# Changing a Minibinder Against Variable Large Protein

The target is Variable large protein.

Target sequence: MKVSLSALKKIKHSDAVNVIGTLGTIVESAKAVNSVQEYKGKDKVNKGLSGASKALEIAAVILNILK

Starting binder: SFKRFLRKAADYLERILDAKDNGDDREAKRLLKELLKLIDKYREENADGSVSEPIREFVDELADDVELAIEDPSGFNFNIDIIYHIVIILLQN

Modelled complex:
């Protein structure tokens, strides 16, 4: 049995700012999950997630300029 | 131009993700290094302040993220997937 909301993926380009915000929420959720983990390499993963979060923040600024 | 840079970067990122899907970590690492060269060249060409501060900040951040991915190309790198989506979204606007 399969119900797919993923069929709606293609509408993301109609509201680029909302898509960036959604990706930001996904990255924040991943950071929260990673923060409670303990393993070798955790710091590199956190650094990578922070980098992705920063890139999303800057992208939102660029989108506002490029309209 | 920034849009031309983004198109070239998107090509590299797509090929990197394809290489990772095929389990070809050596090729993914090679492509990441090529992408970093593209990024550094763009940074050098625009070091005189010809691009806006947000664009410079984005390109600098992209370089940092690609460098981090080069250190660990074998795993699923969630950051690289996110970066690819950002680049595609920026290209579409």
């Amino acid at each position: 049995m399969k119900v797919s909301l993923s069929a709606l993926k293609k509408i993301k380009h109609s509201d680029a700012v909302n898509v960036i915000g959604t990706l930001g929420t996904i990255v924040e959720s991943a950071k929260a999950v990673n923060s409670v983990q303990e393993y070798k390499g955790k710091d590199k993963v956190n650094k990578g997630l922070s980098g992705a979060s920063k890139a999303l923040e800057i992208a939102a600024v660029i989108l506002n300029i490029l309209k | 131009s920034f849009k031309r840079f983004l198109r070239k970067a998107a090509d590299y990122l797509e090929r990197i993700l394809d290489a990772k899907d095929n389990g070809d970590d050596r090729e993914a690492k090679r492509l990441l290094k090529e992408l970093l060269k593209l990024i550094d060249k763009y940074r050098e060409e625009n070091a005189d302040g010809s691009v806006s501060e947000p664009i410079r900040e984005f390109v600098d951040e992209l370089a940092d993220d690609v460098e981090l991915a080069i250190e660990d190309p074998s795993g699923f790198n969630f950051n690289i997937d996110i970066i690819y989506h950002i680049v595609i979204i920026l290209l579409q606007n």

All structures and effects on binding described here come from computational prediction, not from laboratory measurement.

## Mutant 1

The binder receives Pro54→Val and Ile55→Val in helix 3. Pro54 rests on target Val61 and Ile65, while Ile55 grazes target Ile62. Predicted binding is essentially unchanged, so the starting design remains the incumbent, the best design so far.

Val54 trades target Ile65 for Ile62, and Val55 makes no steady contact. One small nonpolar contact seems to replace another.

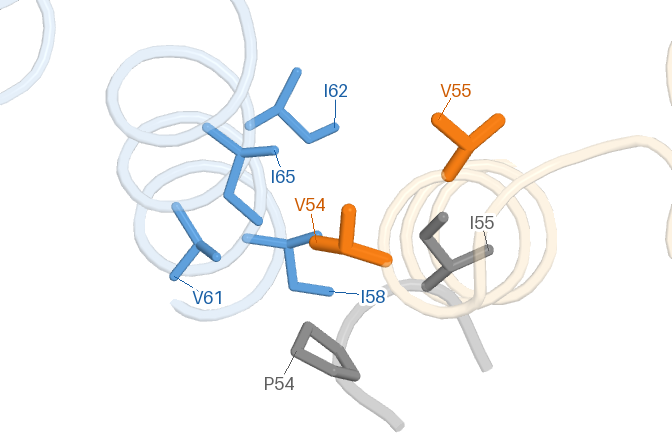
Pro54→Val and Ile55→Val near target Val61, Ile62 and Ile65, with old side chains gray, new ones orange and target residues blue. Throughout, dashed lines are the polar contacts of just the one model drawn; some don't hold up in repeat predictions, and the text doesn't count them.

## Mutant 2

Asp65→Ser alters a helix 3 residue touching target Gly51, and Phe78→Ile a helix 4 residue touching target Leu49. This mutant is predicted to underperform the incumbent.

Ile78 still reaches target Leu49, but Ser65 loses contact. Smaller side chains may cover the surface less well, though neither can be blamed alone.

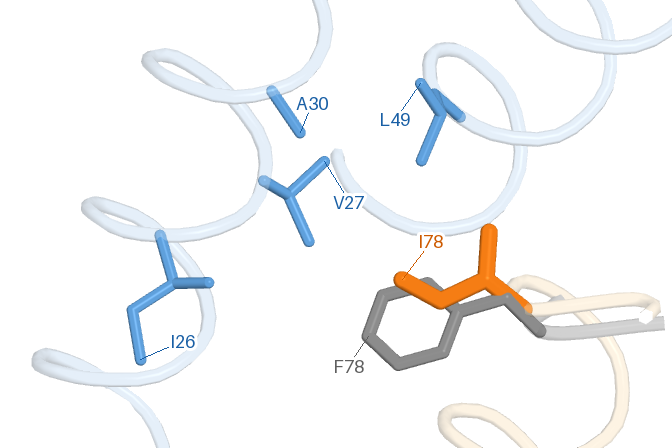
Phe78→Ile near target Ile26, Val27, Ala30 and Leu49.

## Mutant 3

Binder Phe2, in helix 1, brushes target Ile62, and Glu61, in helix 3, lies against target Gly51, Lys54 and Ala55. With Phe2→Asp and Glu61→Ala, the complex is expected to be far less stable.

No reliable binding arrangement emerges. A charge near nonpolar surface or the loss of the glutamate's packing could be responsible.

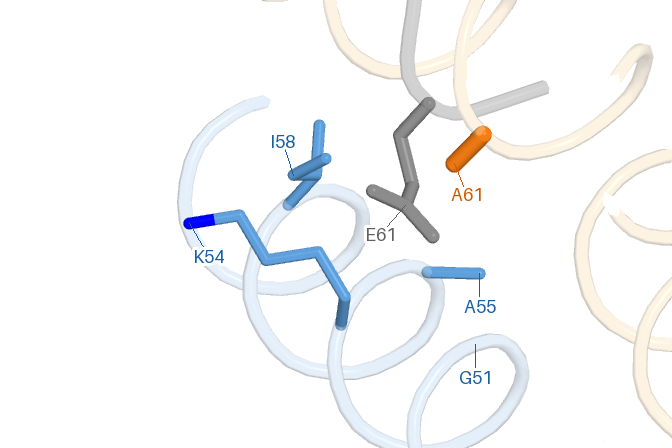
Glu61→Ala near target Gly51, Lys54, Ala55 and Ile58.

## Mutant 4

The changes are Ile83→Phe in helix 4 and Asn93→Ile at the C-terminus. Ile83 scarcely reaches target Ala55, and Asn93 touches target Leu63. The predicted outcome is an improvement, and both changes are kept.

Phe83 settles against target Ala55, while Ile93 meets target His13, Leu63 and Leu66. Either or both may help by burying more nonpolar surface.

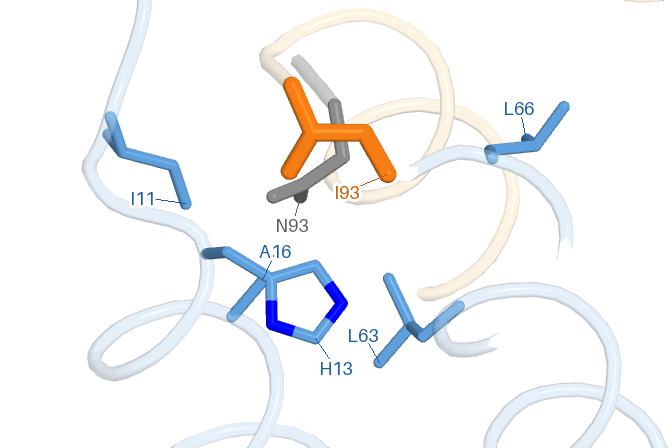
Asn93→Ile near target His13, Leu63 and Leu66, with the old binder laid onto the new pose.

## Mutant 5

This mutant carries Phe58→Asp and Phe78→Tyr. Phe58, in helix 3, covers target Ile58 and Ile62, and Phe78 covers target Val27 and Leu49. It is predicted to bind far more weakly than the incumbent.

The binder cannot be placed with confidence. Burying a carboxylate against two isoleucines is probably costly, and the tyrosine hydroxyl may add to the penalty.

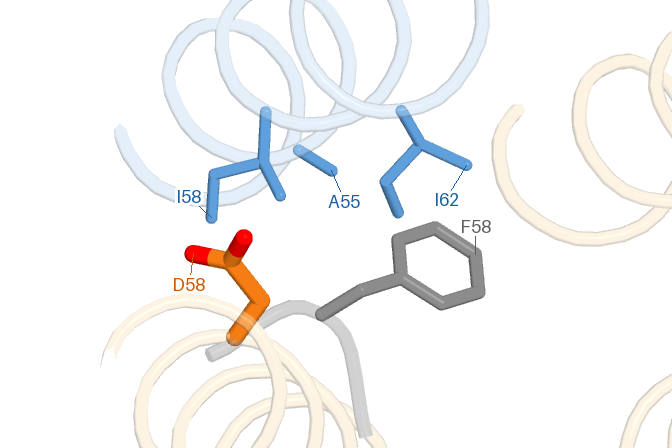
Phe58→Asp near target Ala55, Ile58 and Ile62, with the mutant laid onto the incumbent's pose.

## Mutant 6

Binder Arg7, in helix 1, grazes target Leu5, and Asp65 now only skims target Gly51 and Ala52. Given Arg7→Glu and Asp65→Asn, the complex is predicted to be about as stable as before, and the incumbent stays.

Asn65 hydrogen-bonds to the backbone of target Gly48, and salt bridges form elsewhere, but helix 1 loses contact with target Leu5. Gains and losses may cancel.

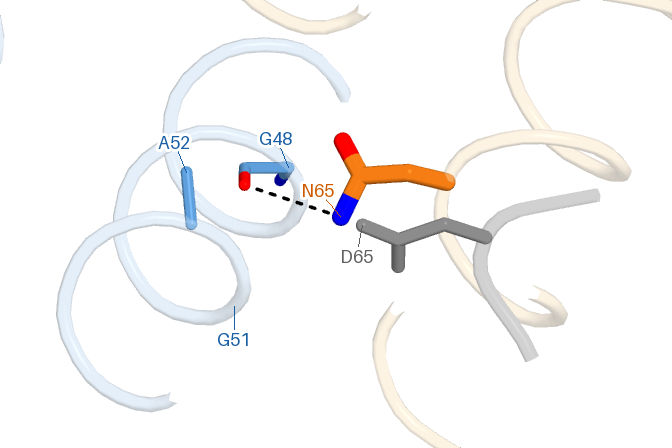
Asp65→Asn near target Gly48, Gly51 and Ala52.

## Mutant 7

Helix 4 receives Ile86→Met and Gln92→Glu. Ile86 contacts target Ala55, Leu56 and Ala59. Gln92 lies against target Leu8 and Ile11 and hydrogen-bonds to the backbone of target Lys9. The computed result is a decline in binding.

Met86 loses target Ala59, and Glu92 loses the bond to target Lys9. Glutamate lacks glutamine's amide donor, which may matter alongside the altered packing.

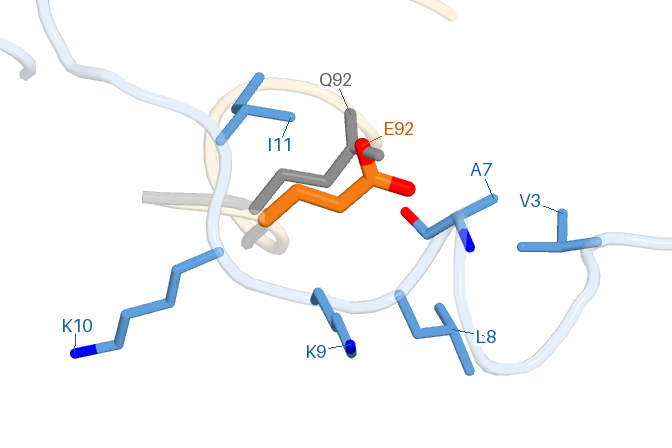
Gln92→Glu near target Leu8, Lys9 and Ile11.

## Mutant 8

The single change Ile89→Val shortens a helix 4 residue facing target Ala16, Val19 and Ile20. The mutant outperforms the incumbent in predicted binding and replaces it.

Val89 keeps the same partners, while binder His85 gains target Leu23 and binder Glu61 pairs with target Lys54. The smaller side chain plausibly lets the helix seat more closely.

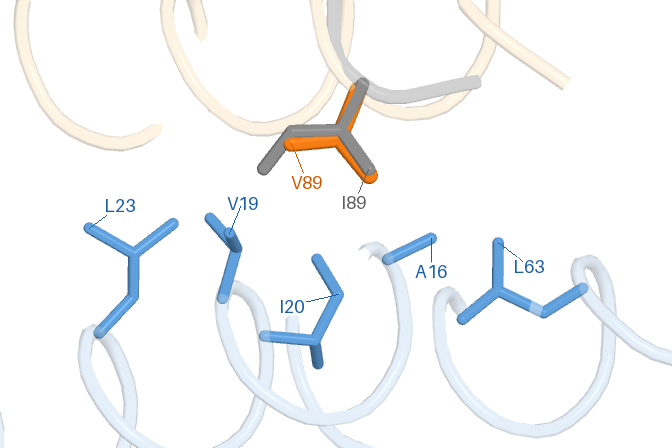
Ile89→Val near target Ala16, Val19, Ile20 and Leu23.

## Mutant 9

In binder helix 4, Asn79 hydrogen-bonds to the backbone of target Gly48, and His85 leans on target Leu23. With Asn79→Thr and His85→Ala, the complex is expected to be less stable.

Thr79 preserves the bond, but Ala85 hardly reaches the target, and binder Leu91 loses target Leu8 and Lys10. Lost packing is a likely cause.

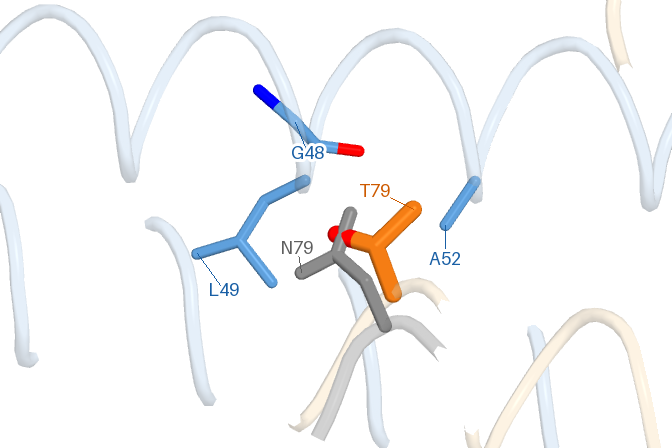
Asn79→Thr near target Gly48, Leu49 and Ala52.

## Mutant 10

The changes are Glu71→Val, at a helix 3 position without steady contact, and Phe78→Arg, whose original ring nestles among target Ile26, Val27, Ala30 and Leu49. Predicted binding declines sharply.

Neither new residue holds a contact. This nonpolar patch probably cannot compensate arginine for leaving water.

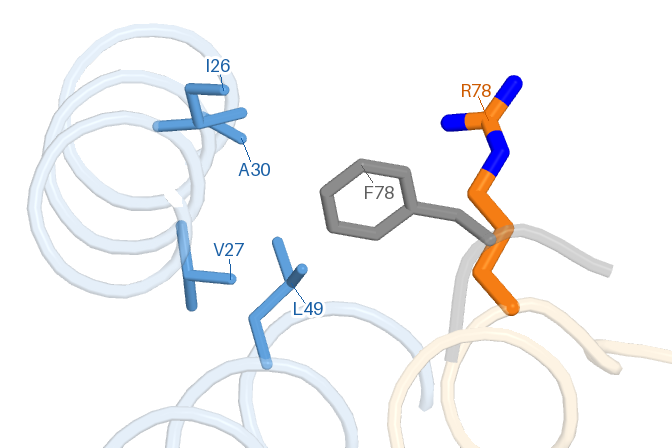
Phe78→Arg near target Ile26, Val27, Ala30 and Leu49.

## Mutant 11

Here the binder carries Phe2→Ile and Ile88→Tyr. Phe2 now rests on target Ile62 and Leu66, and Ile88, in helix 4, brushes target Leu5 and Leu8. The mutant is predicted to underperform the incumbent.

Tyr88 engages target Leu5 and Leu8, but Ile2 loses contact and binder Phe58 leaves target Ile62. The losses apparently outweigh the gain.

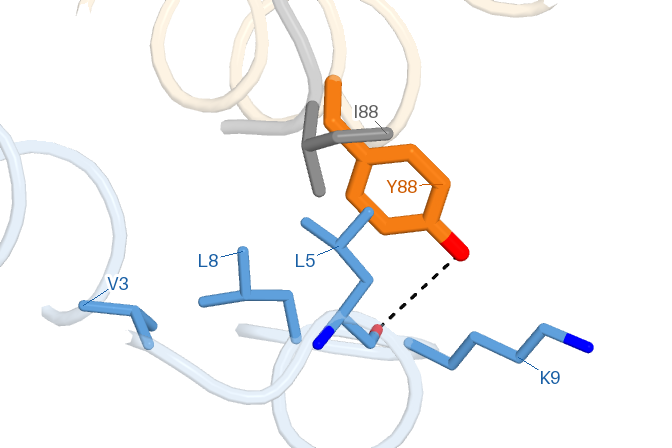
Ile88→Tyr near target Val3, Leu5, Leu8 and Lys9.

## Mutant 12

In the binder loop before helix 4, Gly75 has no steady partner and Phe76 touches target Lys44. With Gly75→Gln and Phe76→His, the complex is predicted to be more stable, and both changes are carried forward.

His76 still touches target Lys44 and Gln75 gains no partner, so the contacts do not explain the result.

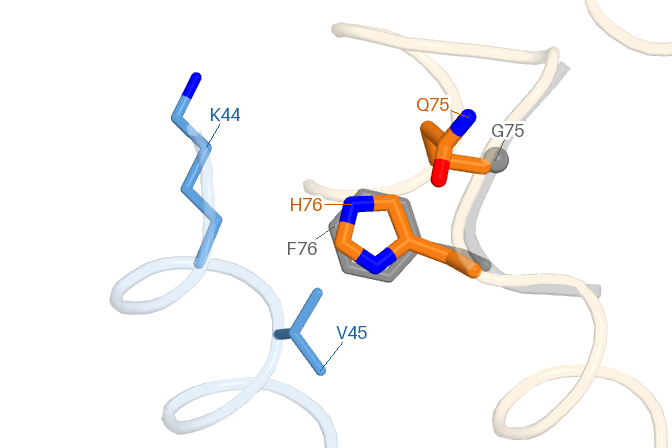
Gly75→Gln and Phe76→His near target Lys44 and Val45.

## Mutant 13

The binder receives Asp65→Asn and Asn79→Ser. Asp65 currently lacks steady contact, whereas Asn79 hydrogen-bonds to the backbone of target Gly48. Predicted binding improves, making this the incumbent.

Asn65 takes over the bond, Ser79 only skims the surface, and binder Gln75 and His76 reach target Val45. Asn65 brought no net gain in mutant 6, so it may work best beside a smaller residue 79, although other positions also differ.

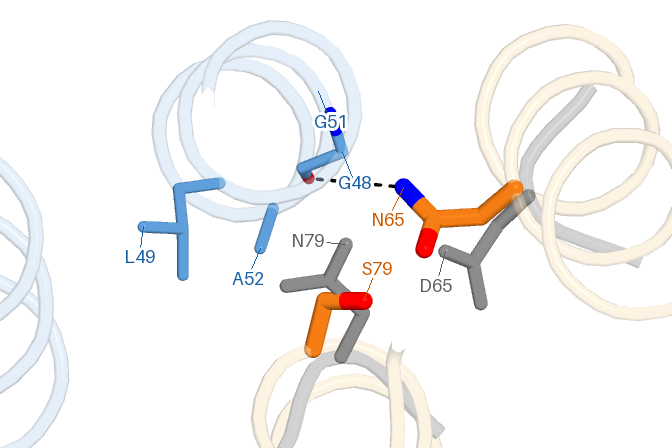
Asp65→Asn and Asn79→Ser near target Gly48, Leu49, Gly51 and Ala52.

## Mutant 14

His85→Leu alters the contact with target Leu23, and Val89→Ile restores the original residue facing target Ala16, Val19 and Ile20. This mutant falls far below the incumbent in predicted binding.

Both positions keep their partners, but binder His76 loses target Lys44 and Val45. Extra bulk at 89 may shift the helix, consistent with mutant 8, and Leu85 may contribute.

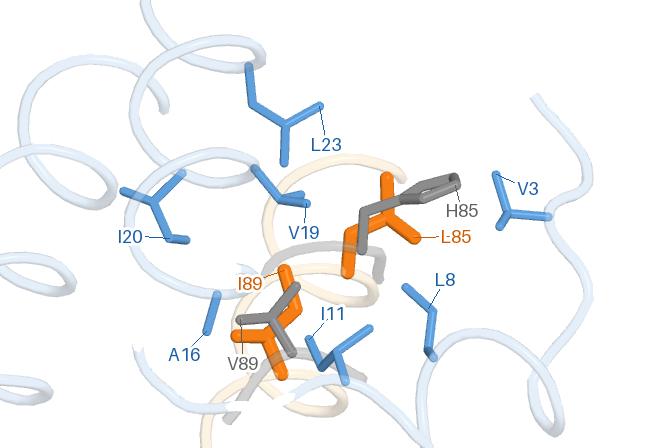
His85→Leu and Val89→Ile near target Ala16, Val19, Ile20 and Leu23.

## Mutant 15

Binder Pro54 touches target Val61 and Ile65, while Ile93 now contacts target Ala16 and Leu63 and bonds through its backbone to target Lys10. Given Pro54→Val and Ile93→Trp, the complex is expected to be much less stable.

Trp93 spreads across target Lys12, His13, Leu63, Leu66 and Lys67 but loses the backbone bond. Since Val54 was tolerated in mutant 1, an oversized tryptophan is the likelier cause.

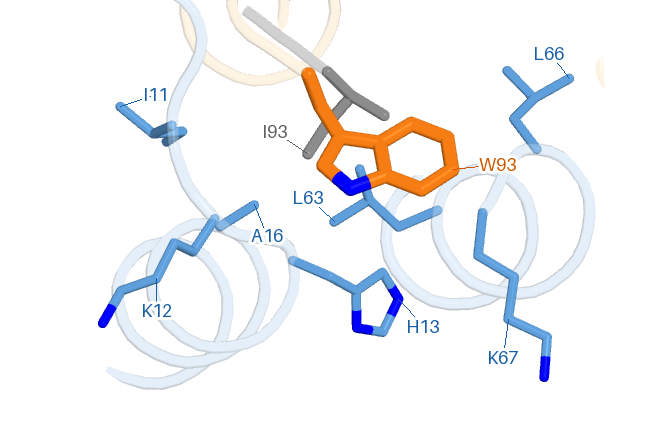
Ile93→Trp near target Lys12, His13, Leu63, Leu66 and Lys67.

## Mutant 16

The changes are Glu14→Met and Ile86→Phe. Glu14, in helix 1, grazes target Val3, and Ile86 sits on target Ala55 and Leu56. The modelled outcome is weaker binding.

Met14 makes no steady contact. Phe86 adds target Ile20 and Ala59, but binder Phe2, Glu57 and Phe58 lose some packing, suggesting that the ring props the surfaces apart.

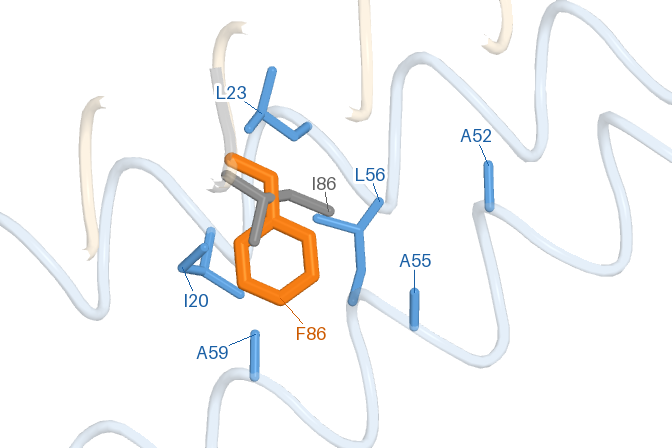
Ile86→Phe near target Ile20, Ala55, Leu56 and Ala59.

## Mutant 17

Lys3→Tyr removes a helix 1 positive charge near target Lys10, and Glu61→Ala shortens a side chain touching target Lys54. The mutant roughly matches the incumbent in predicted binding and is not kept.

Both new residues make only glancing contact. Relieved repulsion may offset lost packing, or neither may matter much. This points toward Phe2→Asp as the main problem in mutant 3.

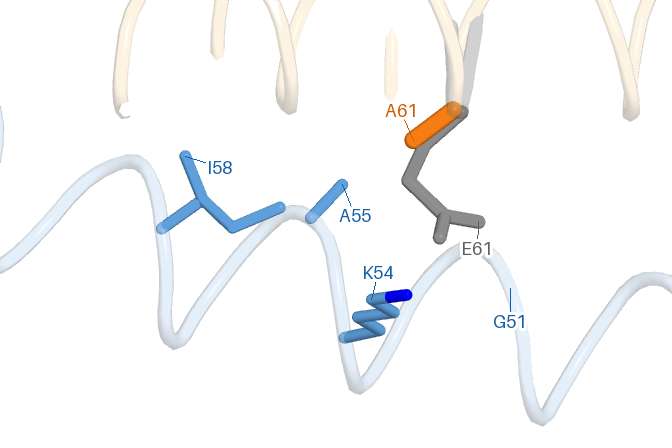
Glu61→Ala near target Gly51, Lys54, Ala55 and Ile58.

## Mutant 18

Binder Leu17, in helix 1, has no steady target contact, and Leu90, in helix 4, lies against target Ile62 and Leu63. With Leu17→Phe and Leu90→Tyr, the complex is predicted to be far less stable.

Tyr90 hydrogen-bonds to the backbone of target Ala59, but binder Phe2 loses target Ile62 and binder Asn65 loses target Gly48. Tyrosine may crowd the interface, or Phe17 may disturb the binder's own packing.

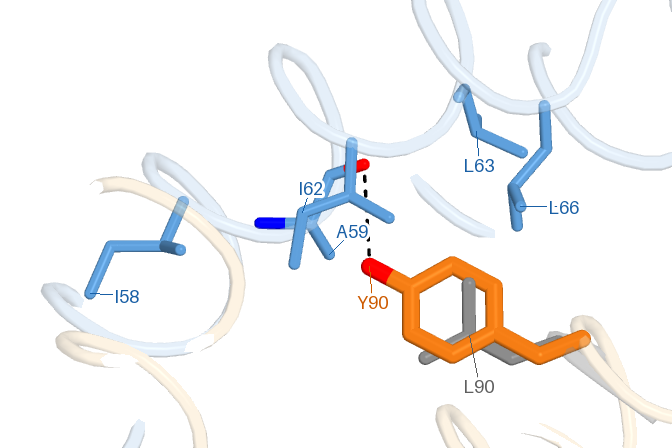
Leu90→Tyr near target Ala59, Ile62, Leu63 and Leu66.

## The final design

The best design is mutant 13, predicted to bind far better than the start. It carries Asp65→Asn, Gly75→Gln, Phe76→His, Asn79→Ser, Ile83→Phe, Ile89→Val and Asn93→Ile.

Final sequence: SFKRFLRKAADYLERILDAKDNGDDREAKRLLKELLKLIDKYREENADGSVSEPIREFVDELADNVELAIEDPSQHNFSIDIFYHIVIVLLQI

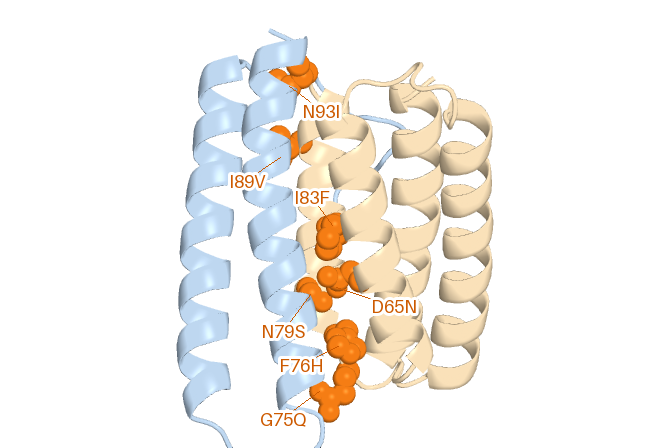
The final complex, with the target pale blue, the binder pale orange and side chains that differ from the start as orange spheres.

## What this target wants

The predictions favor a closely fitted nonpolar face on binder helix 4, formed by Phe78, Ile82, Phe83, Ile86, Val89 and Leu90 and extended by Ile93. Binder Phe2 and Phe58 flank it at target Ile62, and His85 covers target Leu23. Size matters: valine is favored over isoleucine at 89, the only change tested alone. The other preferences are inferred from paired changes and contacts.

At the edges, the favored design uses neutral amides to bond to the target's backbone, with Gln92 at target Lys9 and Asn65, accompanied by the small Ser79, at target Gly48. Polar Gln75 and His76 suit the loop, while binder positions 54 and 61 appear more tolerant.

The predictions argue against charge at binder positions 2, 58, 78 and 92, and against large aromatic rings at 86, 90 and 93, where new local contacts come with losses elsewhere.